Scientist: The target is the pathogenesis-related transcriptional factor and ERF protein from Enterobacterales.

Target sequence: MMEQRTLKDLMVYSPKSGVFTWINPPQGHEELLGERAGSPAKGNKTYWLIQINGKKYKRSHLAHLFMTGKMPSGVVDHINGNSLDDRWLNIRDTTYAVNAQNRLVGKSGRKLPMGVKKLKSGRYLARIGVERKSVSLGTFDTVEEARSAYLIGKEKYHASAFA

Starting minibinder sequence: MSDAREALLERRGFRPGTPSRSSLLARARELLNLDVSGYSRADARAAIRLLGRFIRYLDAHPDLLSPEERREVKREMRRRMRELR

In silico complex, binder last:
Amino acid sequence: MMEQRTLKDLMVYSPKSGVFTWINPPQGHEELLGERAGSPAKGNKTYWLIQINGKKYKRSHLAHLFMTGKMPSGVVDHINGNSLDDRWLNIRDTTYAVNAQNRLVGKSGRKLPMGVKKLKSGRYLARIGVERKSVSLGTFDTVEEARSAYLIGKEKYHASAFA
Amino acid sequence: MSDAREALLERRGFRPGTPSRSSLLARARELLNLDVSGYSRADARAAIRLLGRFIRYLDAHPDLLSPEERREVKREMRRRMRELR
Repeated sequence: MMEQRTLKDLMVYSPKSGVFTWINPPQGHEELLGERAGSPAKGNKTYWLIQINGKKYKRSHLAHLFMTGKMPSGVVDHINGNSLDDRWLNIRDTTYAVNAQNRLVGKSGRKLPMGVKKLKSGRYLARIGVERKSVSLGTFDTVEEARSAYLIGKEKYHASAFA
Repeated sequence: MSDAREALLERRGFRPGTPSRSSLLARARELLNLDVSGYSRADARAAIRLLGRFIRYLDAHPDLLSPEERREVKREMRRRMRELR
């Protein structure tokens, strides 16, 4: 049960480098002050782990918590395929991507997810129905961005969307 | 707890080692160049606290660097802290 406030009291995250740096190392280990936190996982795995209070966390998960305030909902994906590279621009929560793909192929044969419409420009419009009116949530270059905007708008206008 | 290095030292019953002069100077350089792009005001204040704690660490362990090296690192840290405000 790691919370953002607790994490931020212990270390800082550098989004452009993907590294955490200790502000407040464990008692008796003050020599770690200012050191990079974590170590590569042993064996065949190629990701970083940081141990906090006897529990090991993936550095990518802590990066997501640091930047968003919540632990990732699913598997954190590394966009360039390098799981040692925890720069903010290189990581994303895959729960959205999976949901968007499931909507794209839907059992009804629909090509685009709910709330997303392709424009003649090749861009995608996100929109949501509110009180029998269609509200634009913006236009985006990818289906995934438009779907993300729709889900954010859905949560805002339909409070029960996320339990 | 921090990382696998710390866990290894604890399993061996070994007291954590004193940083070498060269490793401490390298750490100081990395802290002076800490990437703060996109930091909130709260995150910038945390970075300032980190630099301040490093100064206090150097003062608490005066043998780790020469007096001249310690003075120079502290001067650079204080300058960087002002830049982050």

Colleague: Every structure and outcome here is a prediction, with no measured affinity behind it.

Scientist: What does E30->Q do in the binder's second helix?

Colleague: It ranks worse. Binder E30 forms a salt bridge with target R36, whereas glutamine finds no lasting partner and the binder repositions. Glutamine is similar in size but neutral, so the charge probably matters.

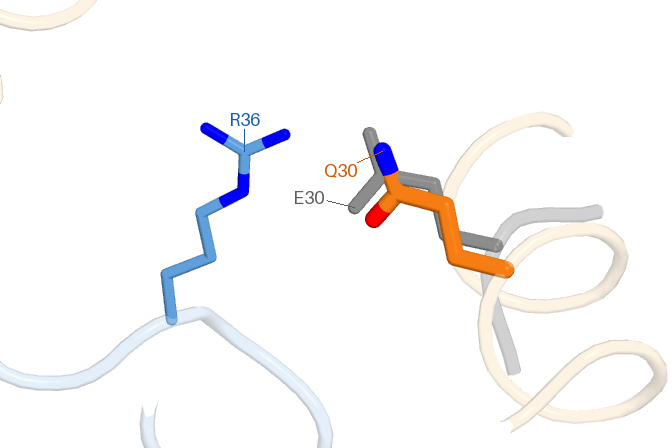
E30->Q near target R36, with the old side chain gray, the new one orange and target residues blue. These views use one predicted model apiece and draw its polar contacts as dashes; the text counts only contacts that most of the models share.

Scientist: And D35->Y, in the following loop?

Colleague: That ranks far worse. Binder D35 rests against target K16 and hydrogen-bonds to its backbone. With tyrosine, no reliable binding arrangement is predicted. A bulky, neutral ring may be a poor replacement for a small acid beside lysine.

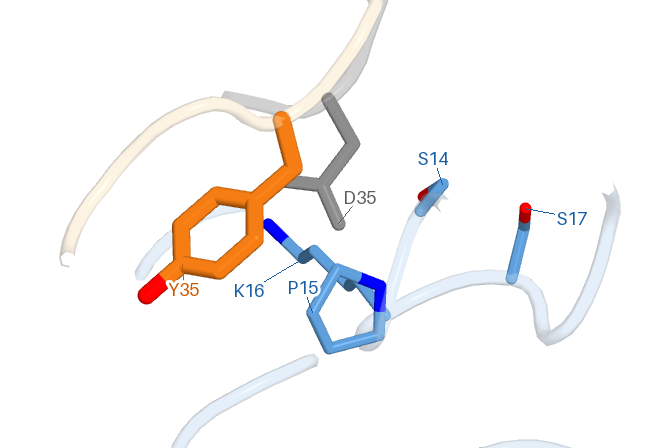
D35->Y with target S14, P15, K16 and S17.

Scientist: What about E10->D in the first helix?

Colleague: The design ranks worse, and its placement changes. Neither residue keeps a target contact, so the contacts don't explain it. Aspartate's weaker preference for helices is one possibility.

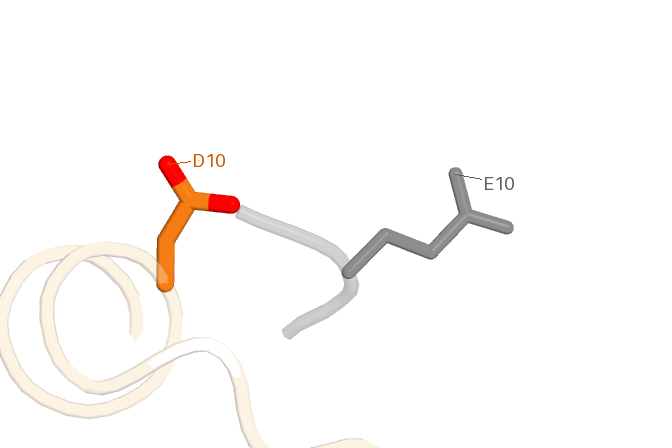
E10->D with the old binder overlaid on the new pose and no target residue near enough to draw.

Scientist: Suppose we combine S2->A + E6->L + A47->L + L50->I.

Colleague: Together they rank far worse, leaving the docking uncertain. Binder S2 and E6 have no regular target partners. In the third helix, A47 grazes target V12, and L50 lies against target T21, I23 and L33. Reshaping that hydrophobic contact could be costly, but no single substitution can be blamed.

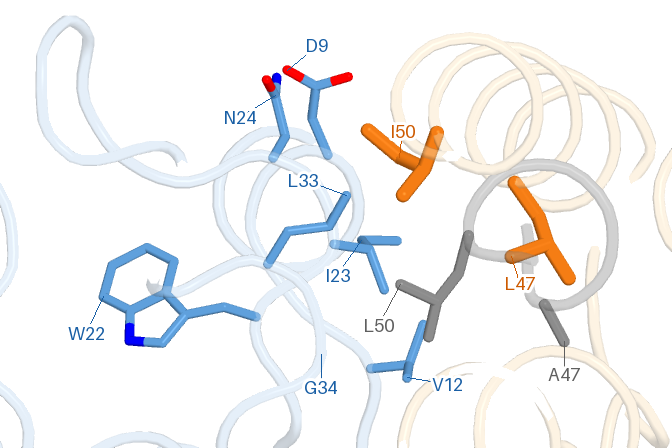
L50->I and A47->L amid target residues including V12, I23 and L33.

Scientist: How does D35->H fare?

Colleague: Far worse than the parent, with no dependable complex. Like tyrosine, histidine replaces the acid beside target K16 with a ring, which suggests a need for small size, negative charge or both.

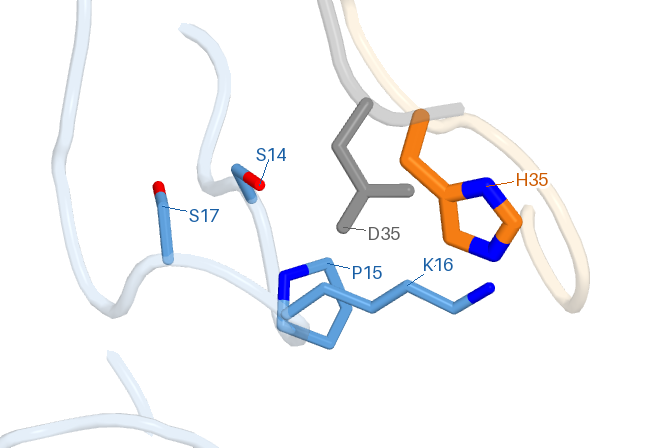
D35->H with target S14, P15, K16 and S17.

Scientist: What happens with R27->K in the second helix?

Colleague: It ranks far worse, and the model cannot place the binder convincingly. Binder R27 hydrogen-bonds to the backbone of target E31 and L33, lies along G34 and E35, and makes a salt bridge with E35. Lysine keeps the charge but probably cannot reproduce the hydrogen bonding of arginine's broad guanidinium group.

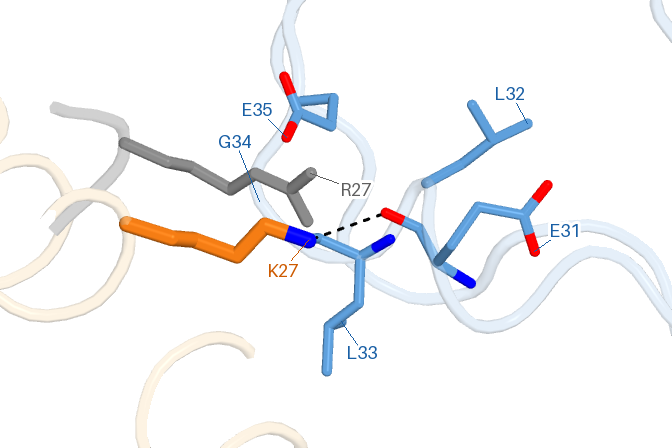
R27->K beside target residues E31 through E35.

Scientist: And A47->V alone?

Colleague: This ranks better and becomes the parent. Valine settles against target V12, which alanine only brushes, plausibly filling a hydrophobic gap. As the binder adjusts, its Y39 also meets V12 and its S37 hydrogen-bonds to target K16, while D35 gives up its packing and backbone hydrogen bond with K16.

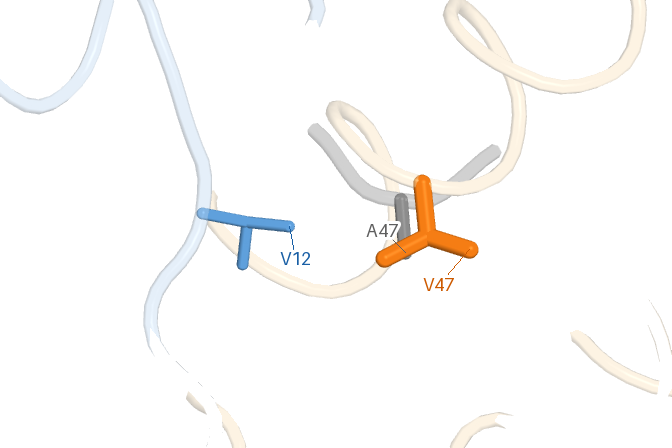
A47->V beside target V12.

Scientist: What about D43->A, also in the third helix?

Colleague: The result ranks far worse. Binder D43 pairs with target K8 in a salt bridge and sits against target F66. With alanine the binder docks differently, and this residue merely skims target I23. The acid likely helps fix the orientation.

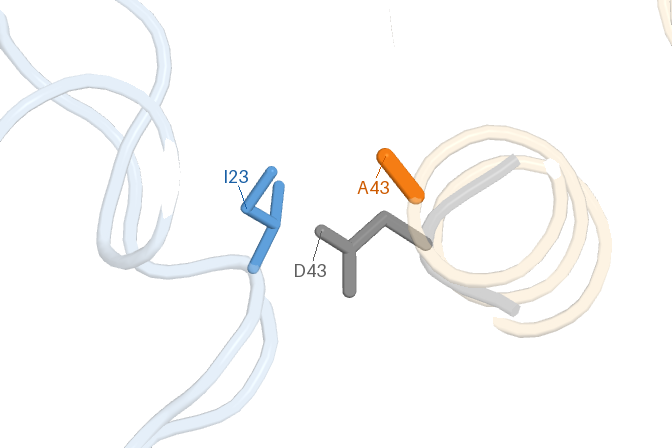
D43->A near target I23, with the old binder overlaid on the new pose.

Scientist: Further along that helix, R53->Y?

Colleague: It ranks far worse, without a trustworthy docking. In the parent, R53 hydrogen-bonds to target N24 and the backbone of I23 while leaning on L33. A rigid ring probably cannot combine those roles as a long, flexible arginine does.

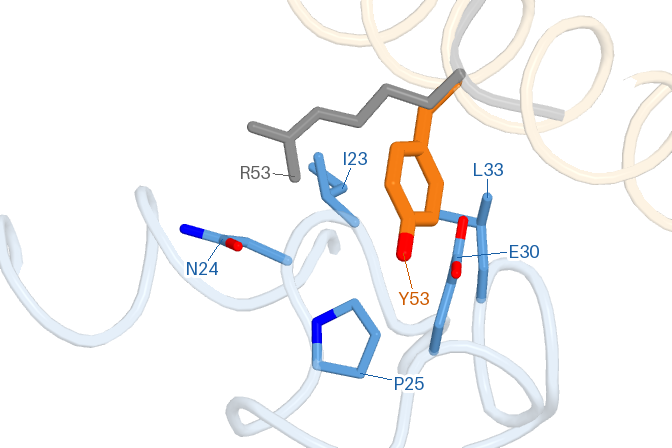
R53->Y near target I23, N24 and L33, with the variant overlaid on the earlier design's pose.

Scientist: Binder R12, in the first helix, sits near target R36, a like charge. What does R12->F do?

Colleague: That round ranks far worse. The like-charge pairing goes, but the binder moves, phenylalanine only grazes target Q51, and binder E30 loses its salt bridge with R36. Removing an apparent repulsion can cost a useful contact elsewhere.

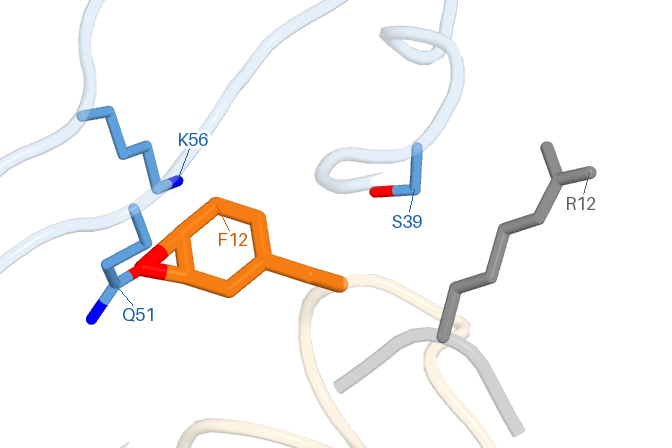
R12->F with target S39, Q51 and K56, the old binder overlaid on the new pose.

Scientist: How about V47->I?

Colleague: Isoleucine ranks worse. Both side chains meet target V12, so the contacts offer no clear reason. Since valine outranks both alanine and isoleucine, the spot may favor an intermediate size.

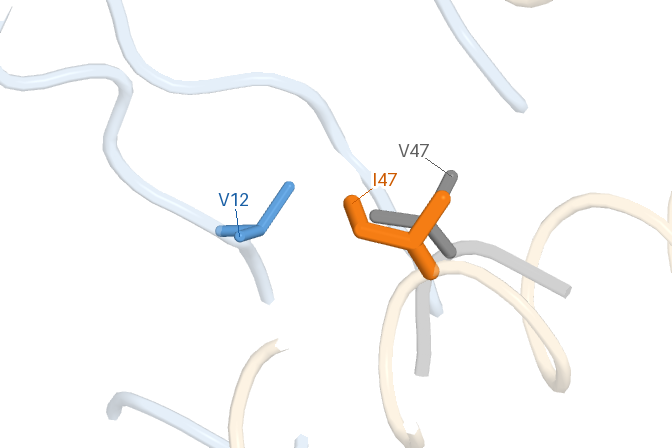
V47->I beside target V12.

Scientist: And R5->N + F14->R + R27->K + D35->Y?

Colleague: The combination ranks far worse, with no credible placement. Binder R5 and F14 have no persistent target contacts, but R27 grips the target's E31 to E35 loop, and D35 now forms a salt bridge with target K16. R27->K and D35->Y each ranked far worse alone, so they could account for this.

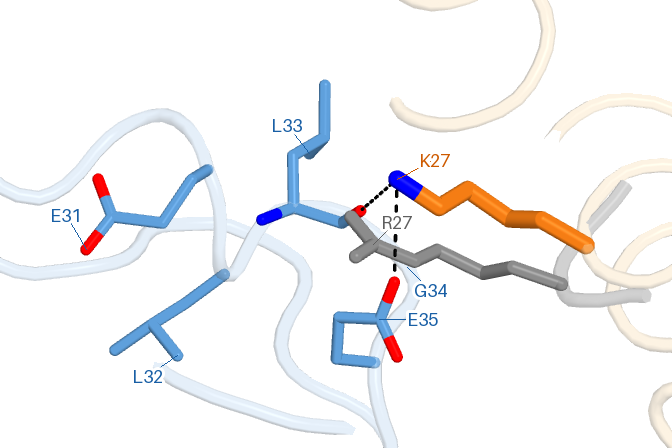
R27->K beside target residues E31 through E35.

Scientist: What comes of F54->K in the third helix?

Colleague: It ranks worse. Phenylalanine lightly touches target L33, while lysine hydrogen-bonds to that residue's backbone. The binder shifts and its L50 reaches target G34, but R27 loses its hydrogen bonds to target E31 and L33 and its contact with G34. Those losses seem to outweigh the gains.

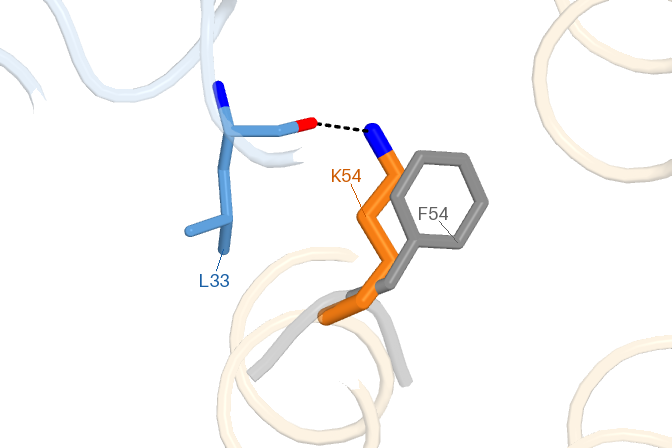
F54->K beside target L33.

Scientist: And L8->H in the first helix?

Colleague: Histidine ranks better, giving a new parent. Leucine just brushes target E35, and histidine has no consistent target partner, so the contacts leave the gain unexplained.

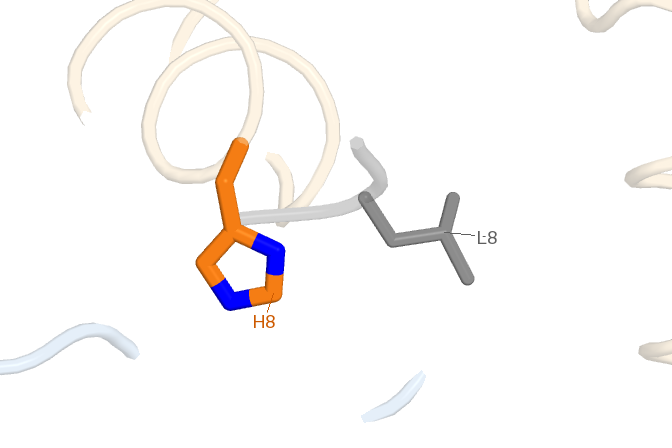
L8->H with the old binder overlaid on the new pose and no target residue near enough to draw.

Scientist: What does E30->N do in the binder?

Colleague: It ranks far worse. The salt bridge with target R36 disappears and the binder moves, although its D35 regains packing against target K16. Both neutral amides rank below glutamate, strengthening the case for negative charge here.

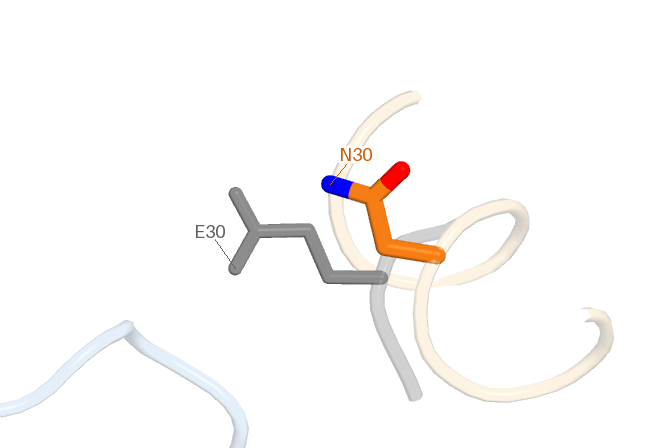
E30->N with the old binder overlaid on the new pose and no target residue near enough to draw.

Scientist: What about H8->Y + P16->G + L31->I + Y57->F?

Colleague: This set ranks better and is carried forward. Binder position 8 still has no stable target contact, and I31 meets target G34 as leucine does. F57 keeps tyrosine's contacts with target E30 and L33 but drops E31. Loop residue P16 only skims target H29 and E31, whereas G16 hydrogen-bonds to E31 through its backbone.

The binder also resettles: its G13 makes backbone-to-backbone hydrogen bonds with target H29 and E30, and its F14 rests on target E30. Glycine's flexibility and backbone NH, which proline lacks, may let this loop engage, but no substitution is isolated here.

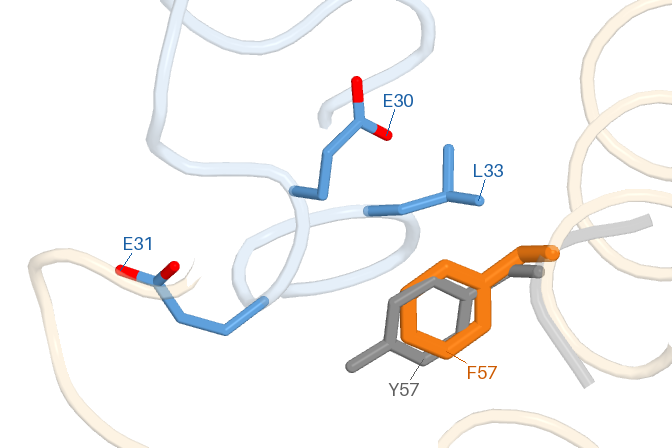
Y57->F with target E30, E31 and L33.

Scientist: And A46->M in the third helix?

Colleague: It ranks about the same, so the parent stays. Alanine hardly reaches target I23, while methionine spreads across K8, V12, I23 and F66. Binder R49 gains a hydrogen bond to the backbone of target D9, but R53 loses its bond to target N24. The gains and the loss may cancel.

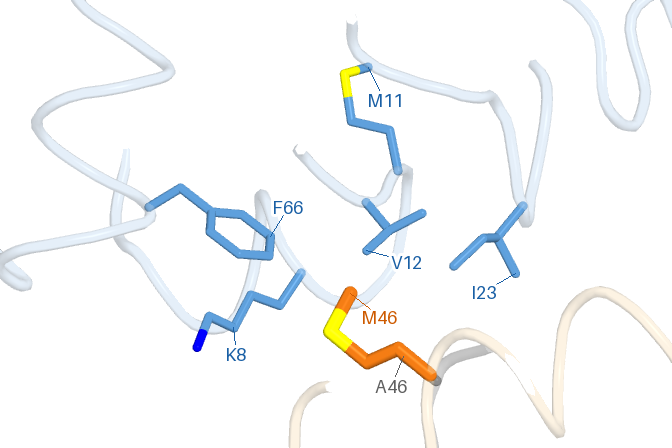
A46->M with target K8, M11, V12, I23 and F66.

Scientist: What about Y39->M, in the loop before that helix?

Colleague: The ranking is essentially unchanged, and tyrosine is kept. It lies against target V12 and P15 and hydrogen-bonds to the backbone of Y13, whereas methionine contacts target V12 and S14. Binder A46 and V47 pick up packing with V12, but D35 and S37 lose their polar links to target K16. Hydrophobic contact apparently compensates.

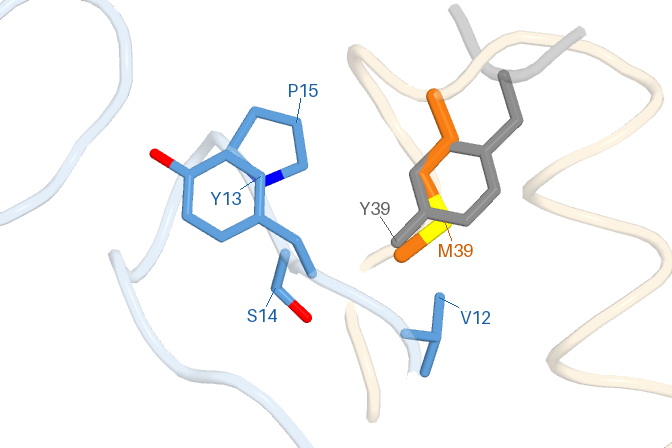
Y39->M with target V12, Y13, S14 and P15.

Scientist: Which design comes out best overall?

Colleague: The one carrying L8->Y + P16->G + L31->I + A47->V + Y57->F. It ranks far better than the start, with a confidently predicted interface.

Final sequence: MSDAREAYLERRGFRGGTPSRSSLLARAREILNLDVSGYSRADARAVIRLLGRFIRFLDAHPDLLSPEERREVKREMRRRMRELR

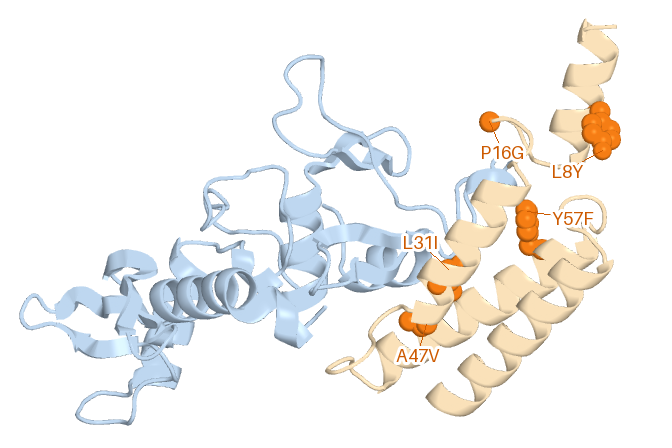
The final complex, with the target pale blue, the binder pale orange and side chains that differ from the start as orange spheres.

Scientist: So what does this target want from a binder?

Colleague: The predictions favor specific polar anchors. These are binder R27 for the target's E31 to E35 loop, R53 for target I23 and N24, and acids at binder 30, 35 and 43 facing target R36, K16 and K8.

Between them, the models favor hydrophobic side chains: valine at binder 47 near target V12, tyrosine or methionine at 39, and L50, F54 and F57 over target I23 and L33. In the best design, the binder's 13 to 16 loop also hydrogen-bonds through its backbone to target G28 through E31.

They disfavor neutralizing those acids, placing rings at binder 12, 35 or 53, using lysine at 27 or 54, and enlarging 47 to isoleucine. An added contact does not ensure a better ranking, especially when an existing anchor is lost.